Interviewer: What is the target, and where is the site?

Designer: It is a dinitrogenase iron-molybdenum cofactor biosynthesis domain-containing protein from Bacillota. The site spans a strand and neighbouring helices and loops. All structures and outcomes here are computed, not measured.

Interviewer: The target sequence is: MAKVAITSTDGVNINEHFGRAGDFWIYEVNDQGEYQFLERRGGLESGLSSSPEELHSIKAELVKDVEVVLTAQIGPRAERELQRQEVLALTVTGSIDKALQAYGKRGKFIRNNNLLRSAAGCSAYCGSGSCGGCS

The starting 91-residue minibinder is: HFSKKEKEEILREYRFFSKKYASLSDSQQDSFFKLLAKEAGPEIAKMAFEFFTLNPGQESSFNEETFKKLRFLLRNFKPVMLRIFKKVINQ

Here is the predicted structure of the unmutated complex.
């Protein structure tokens, strides 16, 4: 079983930027793509008045127990904060149901590969700016 | 910025690879990512995982940043991916 955090405005689609998300939809998923909703985590917090760096750190701490965050978009600073917590960020849009099934069934590569959590890895692949989230 | 014509070219290649990936069995898909991570690095394999596994059929929602990532993947790693597809299919 793996914990997955999702940013969503409607609980149906992955459609929200990590930086705008006020809370996270937490799921548990197995390697057959079966999943269970656990909780909505977060909510209103005074962190919205904090600096961007503090807000990124607060959100990363809030989900430090998850394996992966599925989000429509994430900036490089927020992704680095997640990486410090050994949490991977994956960019995906569309149905939560399909994304969780696909991640559960095919995420073996991600679950078994800590090299994806390297802080420097994104810069090697972003040499021409194609990985804009790294800047 | 990508012109409309450039975006259609990128999407044509994306759909080609997405269809090839979707035709693979579960074990072939796992082998594809293992080999891609080995030959092109884990960040490229993560990028391909996002496009082919997590976002199939979602190209209407792709923004400029997503097109940059997709173009980078296709421009720089098409020969590697084609070679790996052949290897995995022949297994």
């Amino acid at each position: 079983m793996a914990k997955v955090a999702i940013t969503s405005t409607d609980g149906v689609n992955i459609n929200e930027h990590f930086g705008r998300a006020g809370d996270f939809w937490i799921y548990e998923v197995n390697d057959q793509g079966e999943y269970q909703f656990l909780e909505r985590r977060g909510g209103l917090e005074s962190g919205l008045s904090s600096s961007p760096e503090e807000l990124h750190s607060i959100k990363a701490e809030l989900v430090k127990d998850v394996e992966v965050v599925l989000t429509a978009q994430i900036g490089p600073r927020a992704e680095r904060e997640l990486q410090r917590q050994e949490v991977l960020a994956l960019t995906v849009t569309g149905s939560i149901d399909k994304a969780l099934q696909a991640y559960g069934k095919r995420g073996k590569f991600i679950r078994n590969n800590n090299l994806l959590r390297s802080a420097a890895g994104c810069s090697a692949y972003c040499g021409s700016g194609s990985c804009g989230g790294c800047s | 910025h990508f012109s409309k014509k450039e975006k259609e070219e990128i999407l044509r290649e994306y759909r080609f690879f997405s269809k090839k990936y979707a035709s693979l069995s579960d074990s072939q898909q796992d082998s594809f990512f293992k080999l891609l991570a080995k030959e092109a690095g884990p960040e490229i394999a993560k990028m391909a995982f996002e496009f082919f596994t997590l976002n199939p059929g979602q190209e209407s929602s792709f923004n400029e940043e997503t097109f940059k990532k997709l173009r980078f993947l296709l421009r720089n790693f098409k020969p590697v991916m084609l070679r790996i597809f052949k290897k995995v299919i022949n297994q």

Swaps are in the binder, and the partners they touch are the target's. Loop residue Gly41 has no steady partner. Is Gly41Trp predicted to bind more strongly?

Designer: No, it appears weaker. Tryptophan finds no partner either, and the loop may need glycine's flexibility. The start remains our reference, the best design so far.

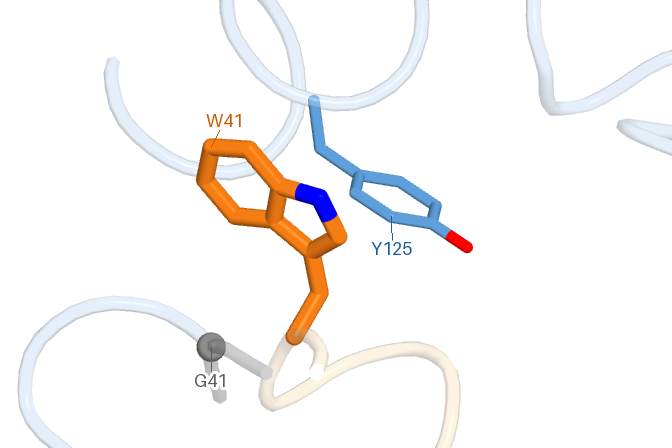
Gly41Trp near target Tyr125, with the old residue gray, the new orange and the target blue. Dashes in these pictures mark polar contacts in a single prediction; the text counts only contacts that most of the models share.

Interviewer: In helix 3, Pro42 touches Leu115, Glu43 has no steady partner, and Leu54 meets Leu90, Val92 and Tyr103. What's the verdict on Pro42Met, Glu43Phe and Leu54Trp?

Designer: Very unfavourable for predicted binding, with no reliable placement. Tryptophan may overfill leucine's niche, though no swap is isolated.

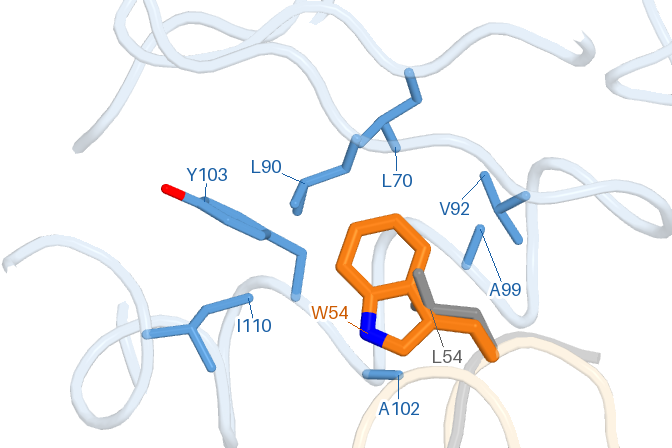
Leu54Trp among target Leu90, Val92 and Tyr103.

Interviewer: Also in helix 3, Lys46 pairs with Glu79 and hydrogen-bonds to Ala89's backbone, as Glu50 does to Thr91's. Do Pro42Val, Lys46Glu and Glu50Asn damage the interface?

Designer: Yes, predicted binding suffers badly, and no dependable arrangement emerges. Repulsion from target Glu79 may contribute.

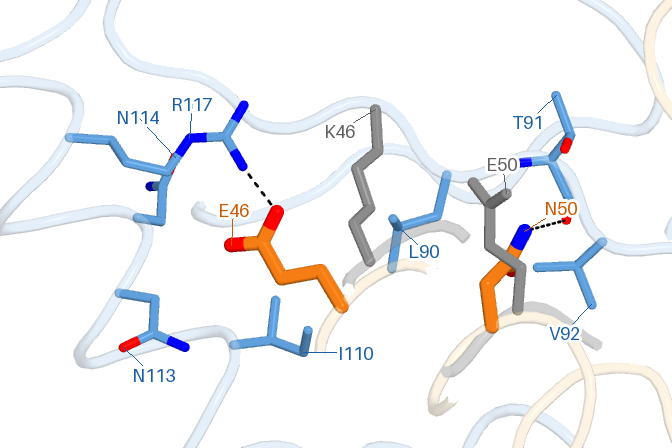
Lys46Glu and Glu50Asn with target Leu90, Thr91 and Val92.

Interviewer: Loop residue Asn55 hydrogen-bonds to the Thr91 and Thr93 backbone, Gln58 grazes Thr93 and Gly94, and helix 4's Phe72 lacks a partner. Should Asn55Asp, Gln58Met and Phe72Tyr strengthen binding?

Designer: No, it is predicted to weaken. The binder shifts, Asp55 pairs with Lys98, Met58 touches Gly94, and Tyr72 stays unengaged. The salt bridge may not repay the lost backbone bonds.

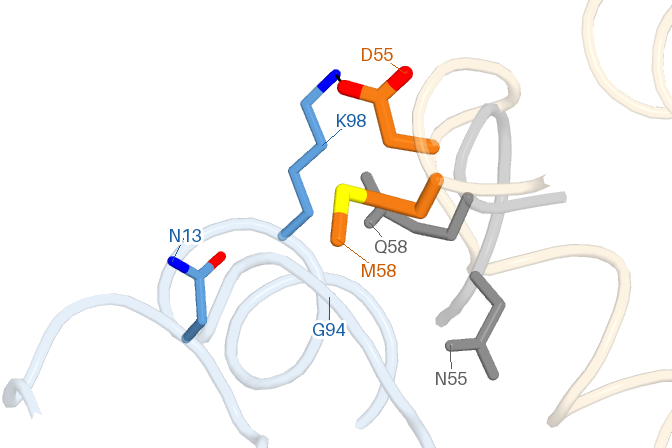
Asn55Asp and Gln58Met near target Gly94 and Lys98, with the old binder overlaid on the new pose.

Interviewer: In helix 3, Phe49 nestles among Leu90, Tyr103, Arg106, Gly107 and Ile110, while Ile44 is unengaged. How do Ile44Tyr, Phe49Ile and Gln58Tyr fare?

Designer: Predicted binding is far weaker. Tyr44 reaches Ala124 and Tyr58 the loop around Gly94, but Ile49 keeps only Ile110. Losing the ring's broad packing probably outweighs those gains.

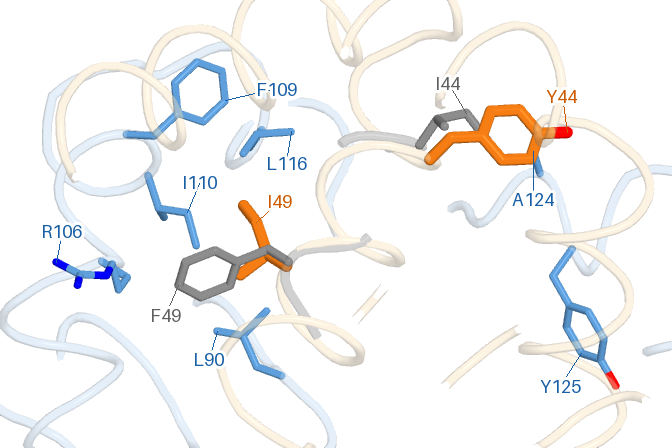
Phe49Ile and Ile44Tyr with target Leu90, Ile110 and Ala124.

Interviewer: Does Leu54Phe alone, where leucine meets Leu90, Val92 and Tyr103, harm the interface?

Designer: Yes, modelled binding suffers greatly. The ring touches Val92 and Ala102, and the shifted binder loses Asn55's bond to Thr91. This hydrophobic niche seems to select for shape.

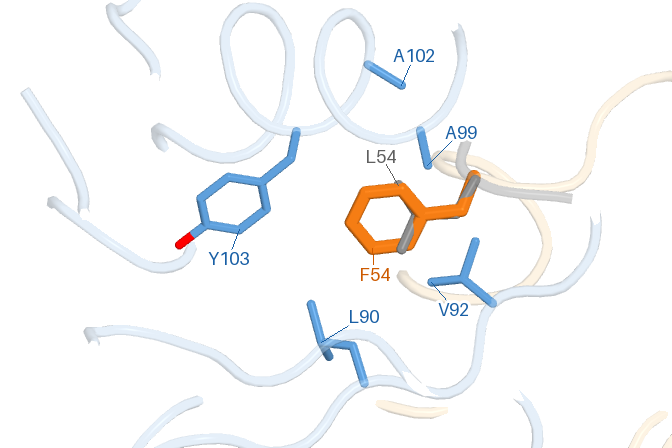
Leu54Phe among target Leu90, Val92, Ala102 and Tyr103.

Interviewer: Ala37 in helix 2 makes no lasting contact. Is Ala37Leu predicted to bind more strongly?

Designer: Yes, it appears to. Leucine reaches Phe109 and Asn113, plausibly covering surface beyond alanine's reach. This becomes the reference.

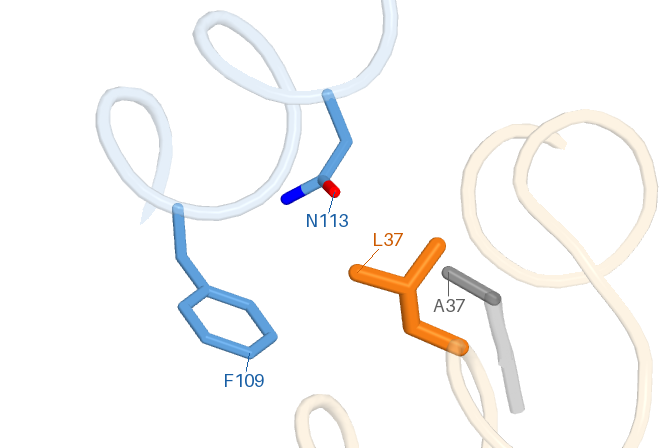
Ala37Leu beside target Phe109 and Asn113.

Interviewer: In this reference, Pro42 has no steady partner. What's the verdict on Pro42His?

Designer: Neutral, with predicted binding about unchanged. Histidine bonds to Ile110's backbone and touches Asn113, but binder Leu37 loses its contacts, perhaps cancelling the gain. Proline stays.

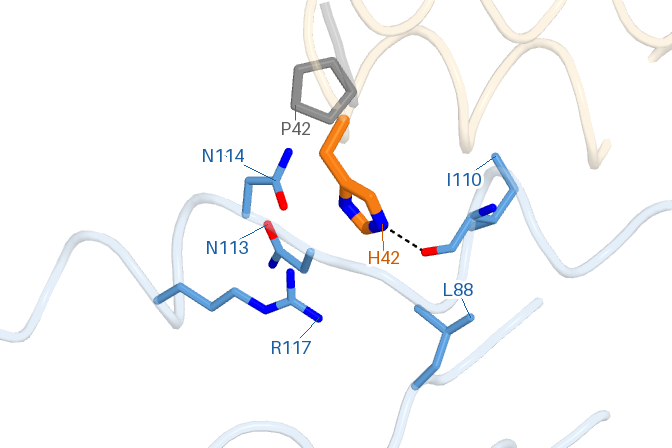
Pro42His near target Ile110 and Asn113.

Interviewer: Helix 1's Tyr21 grazes Arg106, helix 2's Asp30 pairs with it, and loop residue Ser61 bonds to Thr93. Do Tyr21Arg, Asp30Ala and Ser61Gln hurt?

Designer: Yes, predicted binding falls sharply. Arg21 sits near Arg106, Ala30 grazes Phe109, and Gln61 bonds to Gly94's backbone. Removing an acid while adding positive charge beside an arginine probably contributes.

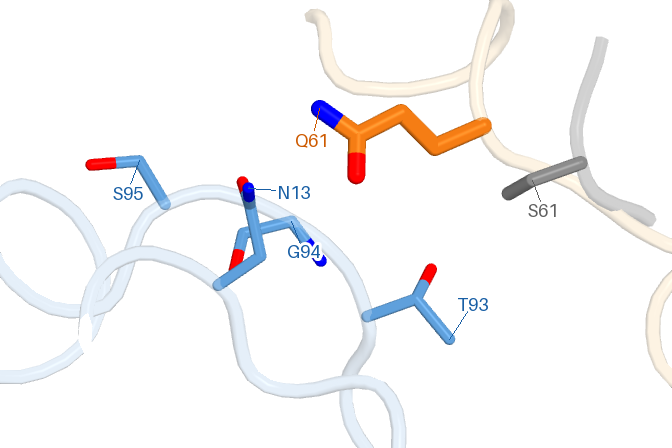
Ser61Gln near target Thr93 and Gly94.

Interviewer: Asn55 holds the Thr91 and Thr93 backbone. Is Asn55Val expected to bind more tightly?

Designer: No, it appears weaker. Valine still touches Val92, but its side chain cannot hydrogen-bond, which likely explains the loss.

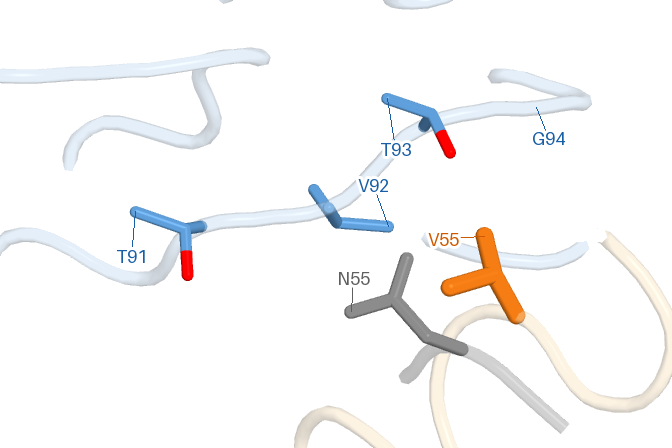
Asn55Val beside target Thr91, Val92 and Thr93.

Interviewer: Helix 2's Gln29 brushes Arg106, Lys46 pairs with Glu79, and Leu54 rests against Leu90. Your verdict on Gln29Glu, Lys46Met and Leu54Ile?

Designer: Unfavourable, with far weaker predicted binding. Glu29 pairs with Arg106, but Met46 makes only nonpolar contacts, and Ile54 trades Leu90 for Ala102. Losing lysine's polar links or leucine's shape could be responsible.

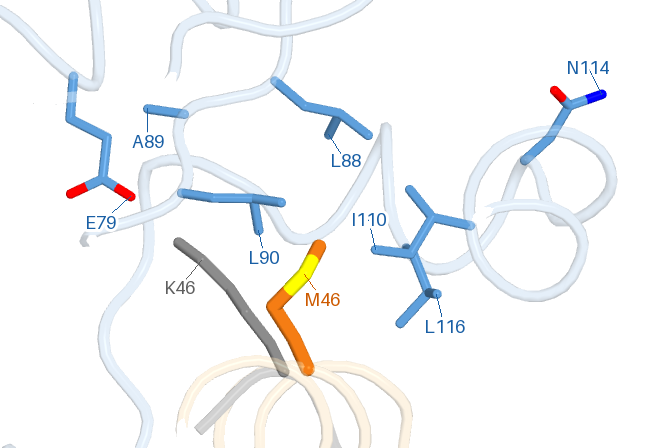
Lys46Met with target Glu79, Leu88 and Leu90.

Interviewer: Gln29 skims Arg106, Leu37 covers Phe109 and Asn113, and Phe49 lies against Leu90 and Tyr103. Do Gln29Tyr, Leu37Tyr and Phe49Glu damage the interface?

Designer: Yes, predicted binding suffers severely, and the binder cannot be placed with confidence. Burying glutamate in a hydrophobic patch is one plausible cause.

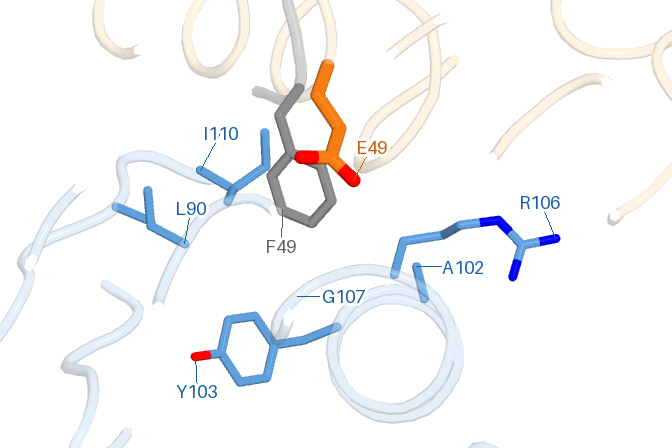
Phe49Glu overlaid on the earlier pose, among target Leu90, Tyr103 and Ile110.

Interviewer: Glu50 touches Leu90 and bonds to Thr91's backbone. Is Glu50Tyr predicted to bind more strongly?

Designer: No, it appears weaker. Tyrosine only grazes Thr91, the binder shifts, and its Lys46 loses Glu79. Glutamate may hold the helix in register with the target strand.

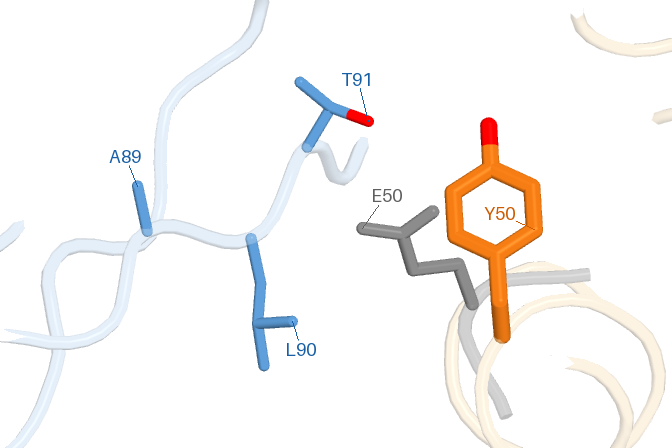
Glu50Tyr beside target Ala89, Leu90 and Thr91.

Interviewer: In helix 2, Phe33 touches Phe109 and Lys34 brushes it, while helix 3's Thr53 meets Arg106. What's the verdict on Phe33Leu, Lys34Gln and Thr53Val?

Designer: Favourable: predicted binding improves. Leu33 and Gln34 rest against Phe109, Val53 adds Ala102, and binder Asp30 gains a salt bridge to Lys108. Better nonpolar fit and less positive charge may both help, but the credit cannot be divided. All three join the reference.

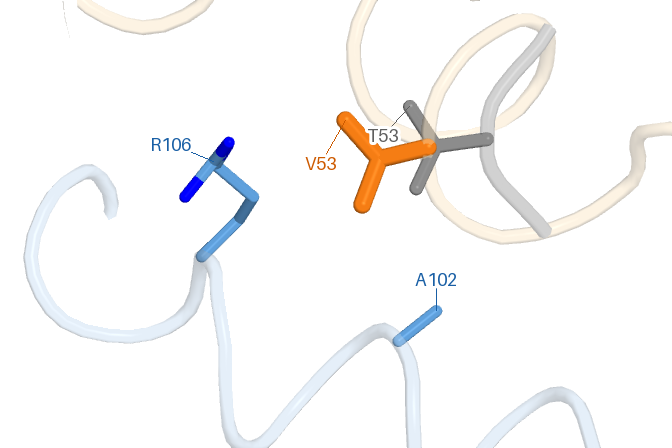
Thr53Val beside target Ala102 and Arg106.

Interviewer: Ile44 now just reaches Ala124. Does Ile44Tyr alone do harm?

Designer: Yes, modelled binding suffers. Tyrosine finds no steady partner, and the shifted binder loses Asp30's pairing with Lys108. The contacts don't explain the shift.

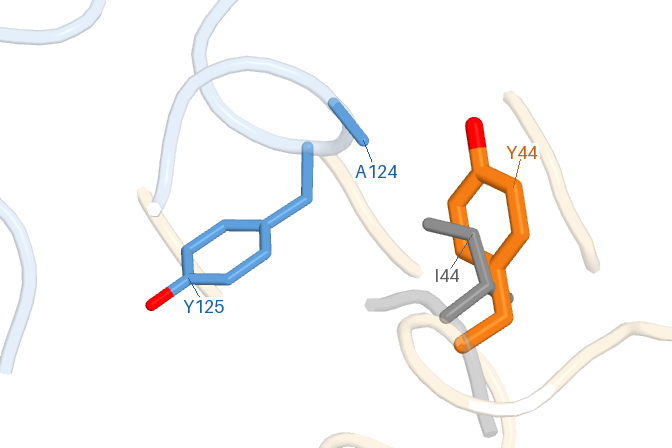
Ile44Tyr near target Ala124 and Tyr125.

Interviewer: Ile89 in helix 4 has no steady partner. Is Ile89Lys predicted to bind more strongly?

Designer: No, it appears comparable. Lysine is also away from the target, presumably why it matters little. Isoleucine stays.

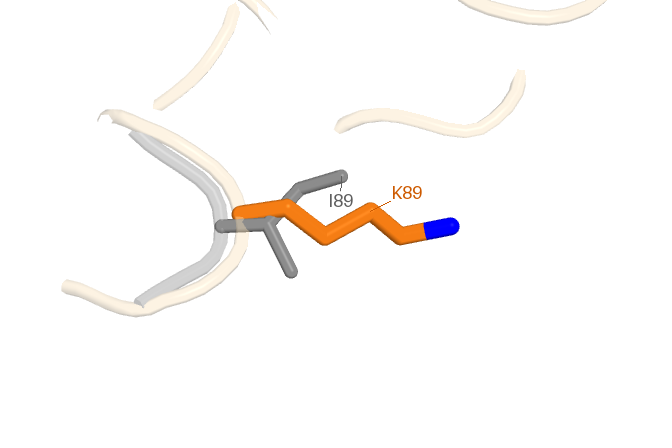
Ile89Lys, with no target residue close enough to draw.

Interviewer: Glu65 in helix 4 touches and hydrogen-bonds to Tyr125. What's the verdict on Glu65Lys?

Designer: Favourable, with stronger predicted binding. Lysine gives up Tyr125 and only brushes Gln73 and Ile74, so the contacts don't explain the gain. It joins the reference.

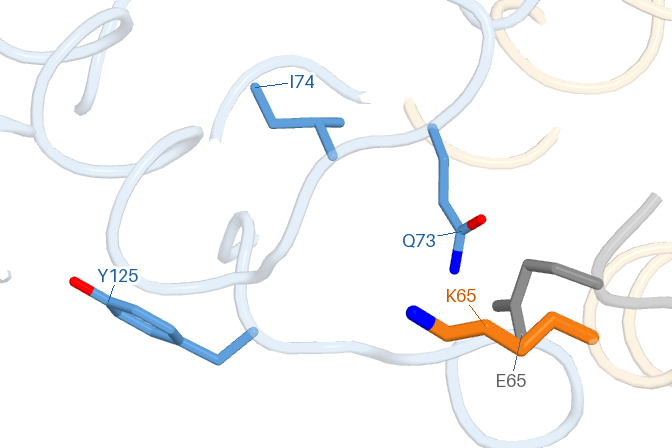
Glu65Lys with target Gln73, Ile74 and Tyr125.

Interviewer: Glu50 still lies against Leu90 and bonds to Thr91's backbone. Does Glu50Ala damage the interface?

Designer: Yes, predicted binding suffers. Alanine scarcely reaches Thr91, and binder Lys46 loses its links to Glu79 and Ala89. With both larger and smaller replacements faring worse, the backbone bond probably matters. Glutamate stays.

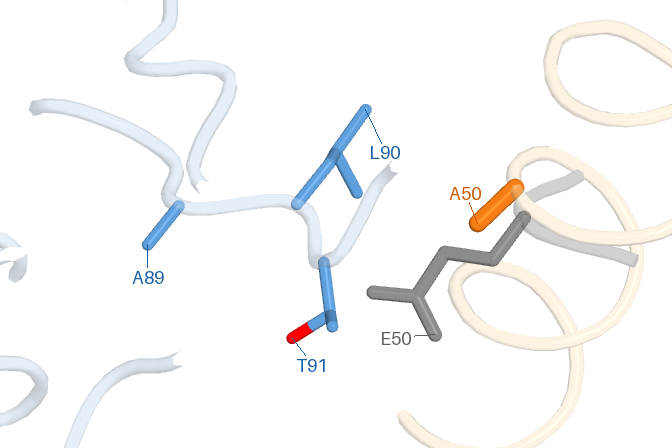
Glu50Ala beside target Ala89, Leu90 and Thr91.

Interviewer: Which design is best overall?

Designer: The one carrying Phe33Leu, Lys34Gln, Ala37Leu, Thr53Val and Glu65Lys. It is predicted to bind far better than the start, with a confidently modelled interface.

Its sequence is: HFSKKEKEEILREYRFFSKKYASLSDSQQDSFLQLLLKEAGPEIAKMAFEFFVLNPGQESSFNEKTFKKLRFLLRNFKPVMLRIFKKVINQ

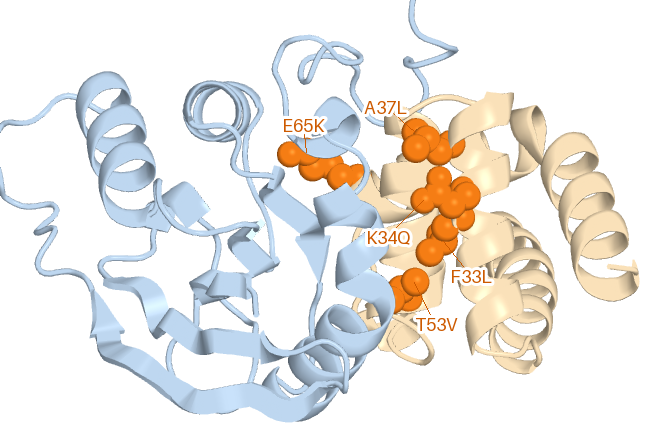
The final complex, with the target pale blue, the binder pale orange and changed side chains as orange spheres.

Interviewer: What does this target want from a binder?

Designer: The predictions favour a hydrophobic centre, with an aromatic ring at binder position 49 and leucine at 54 against target Leu90 and Tyr103. Alongside it, binder Lys46, Glu50 and Asn55 supply hydrogen bonds to the target backbone from Ala89 to Thr93, and the lysine also pairs with Glu79.

At the rim, they favour binder acids at 26 and 30 facing target Arg106, and leucine at 37 reaching Phe109. Binder Leu33, Gln34 and Val53 are favoured as a group, and Lys65 for reasons that remain unclear.

They argue against aromatic bulk at binder positions 41, 44, 50 and 54, and against giving up the backbone bonds at 50 and 55. Less certainly, since those swaps come in combinations, they disfavour replacing Lys46 or Phe49, or putting positive charge beside target Arg106.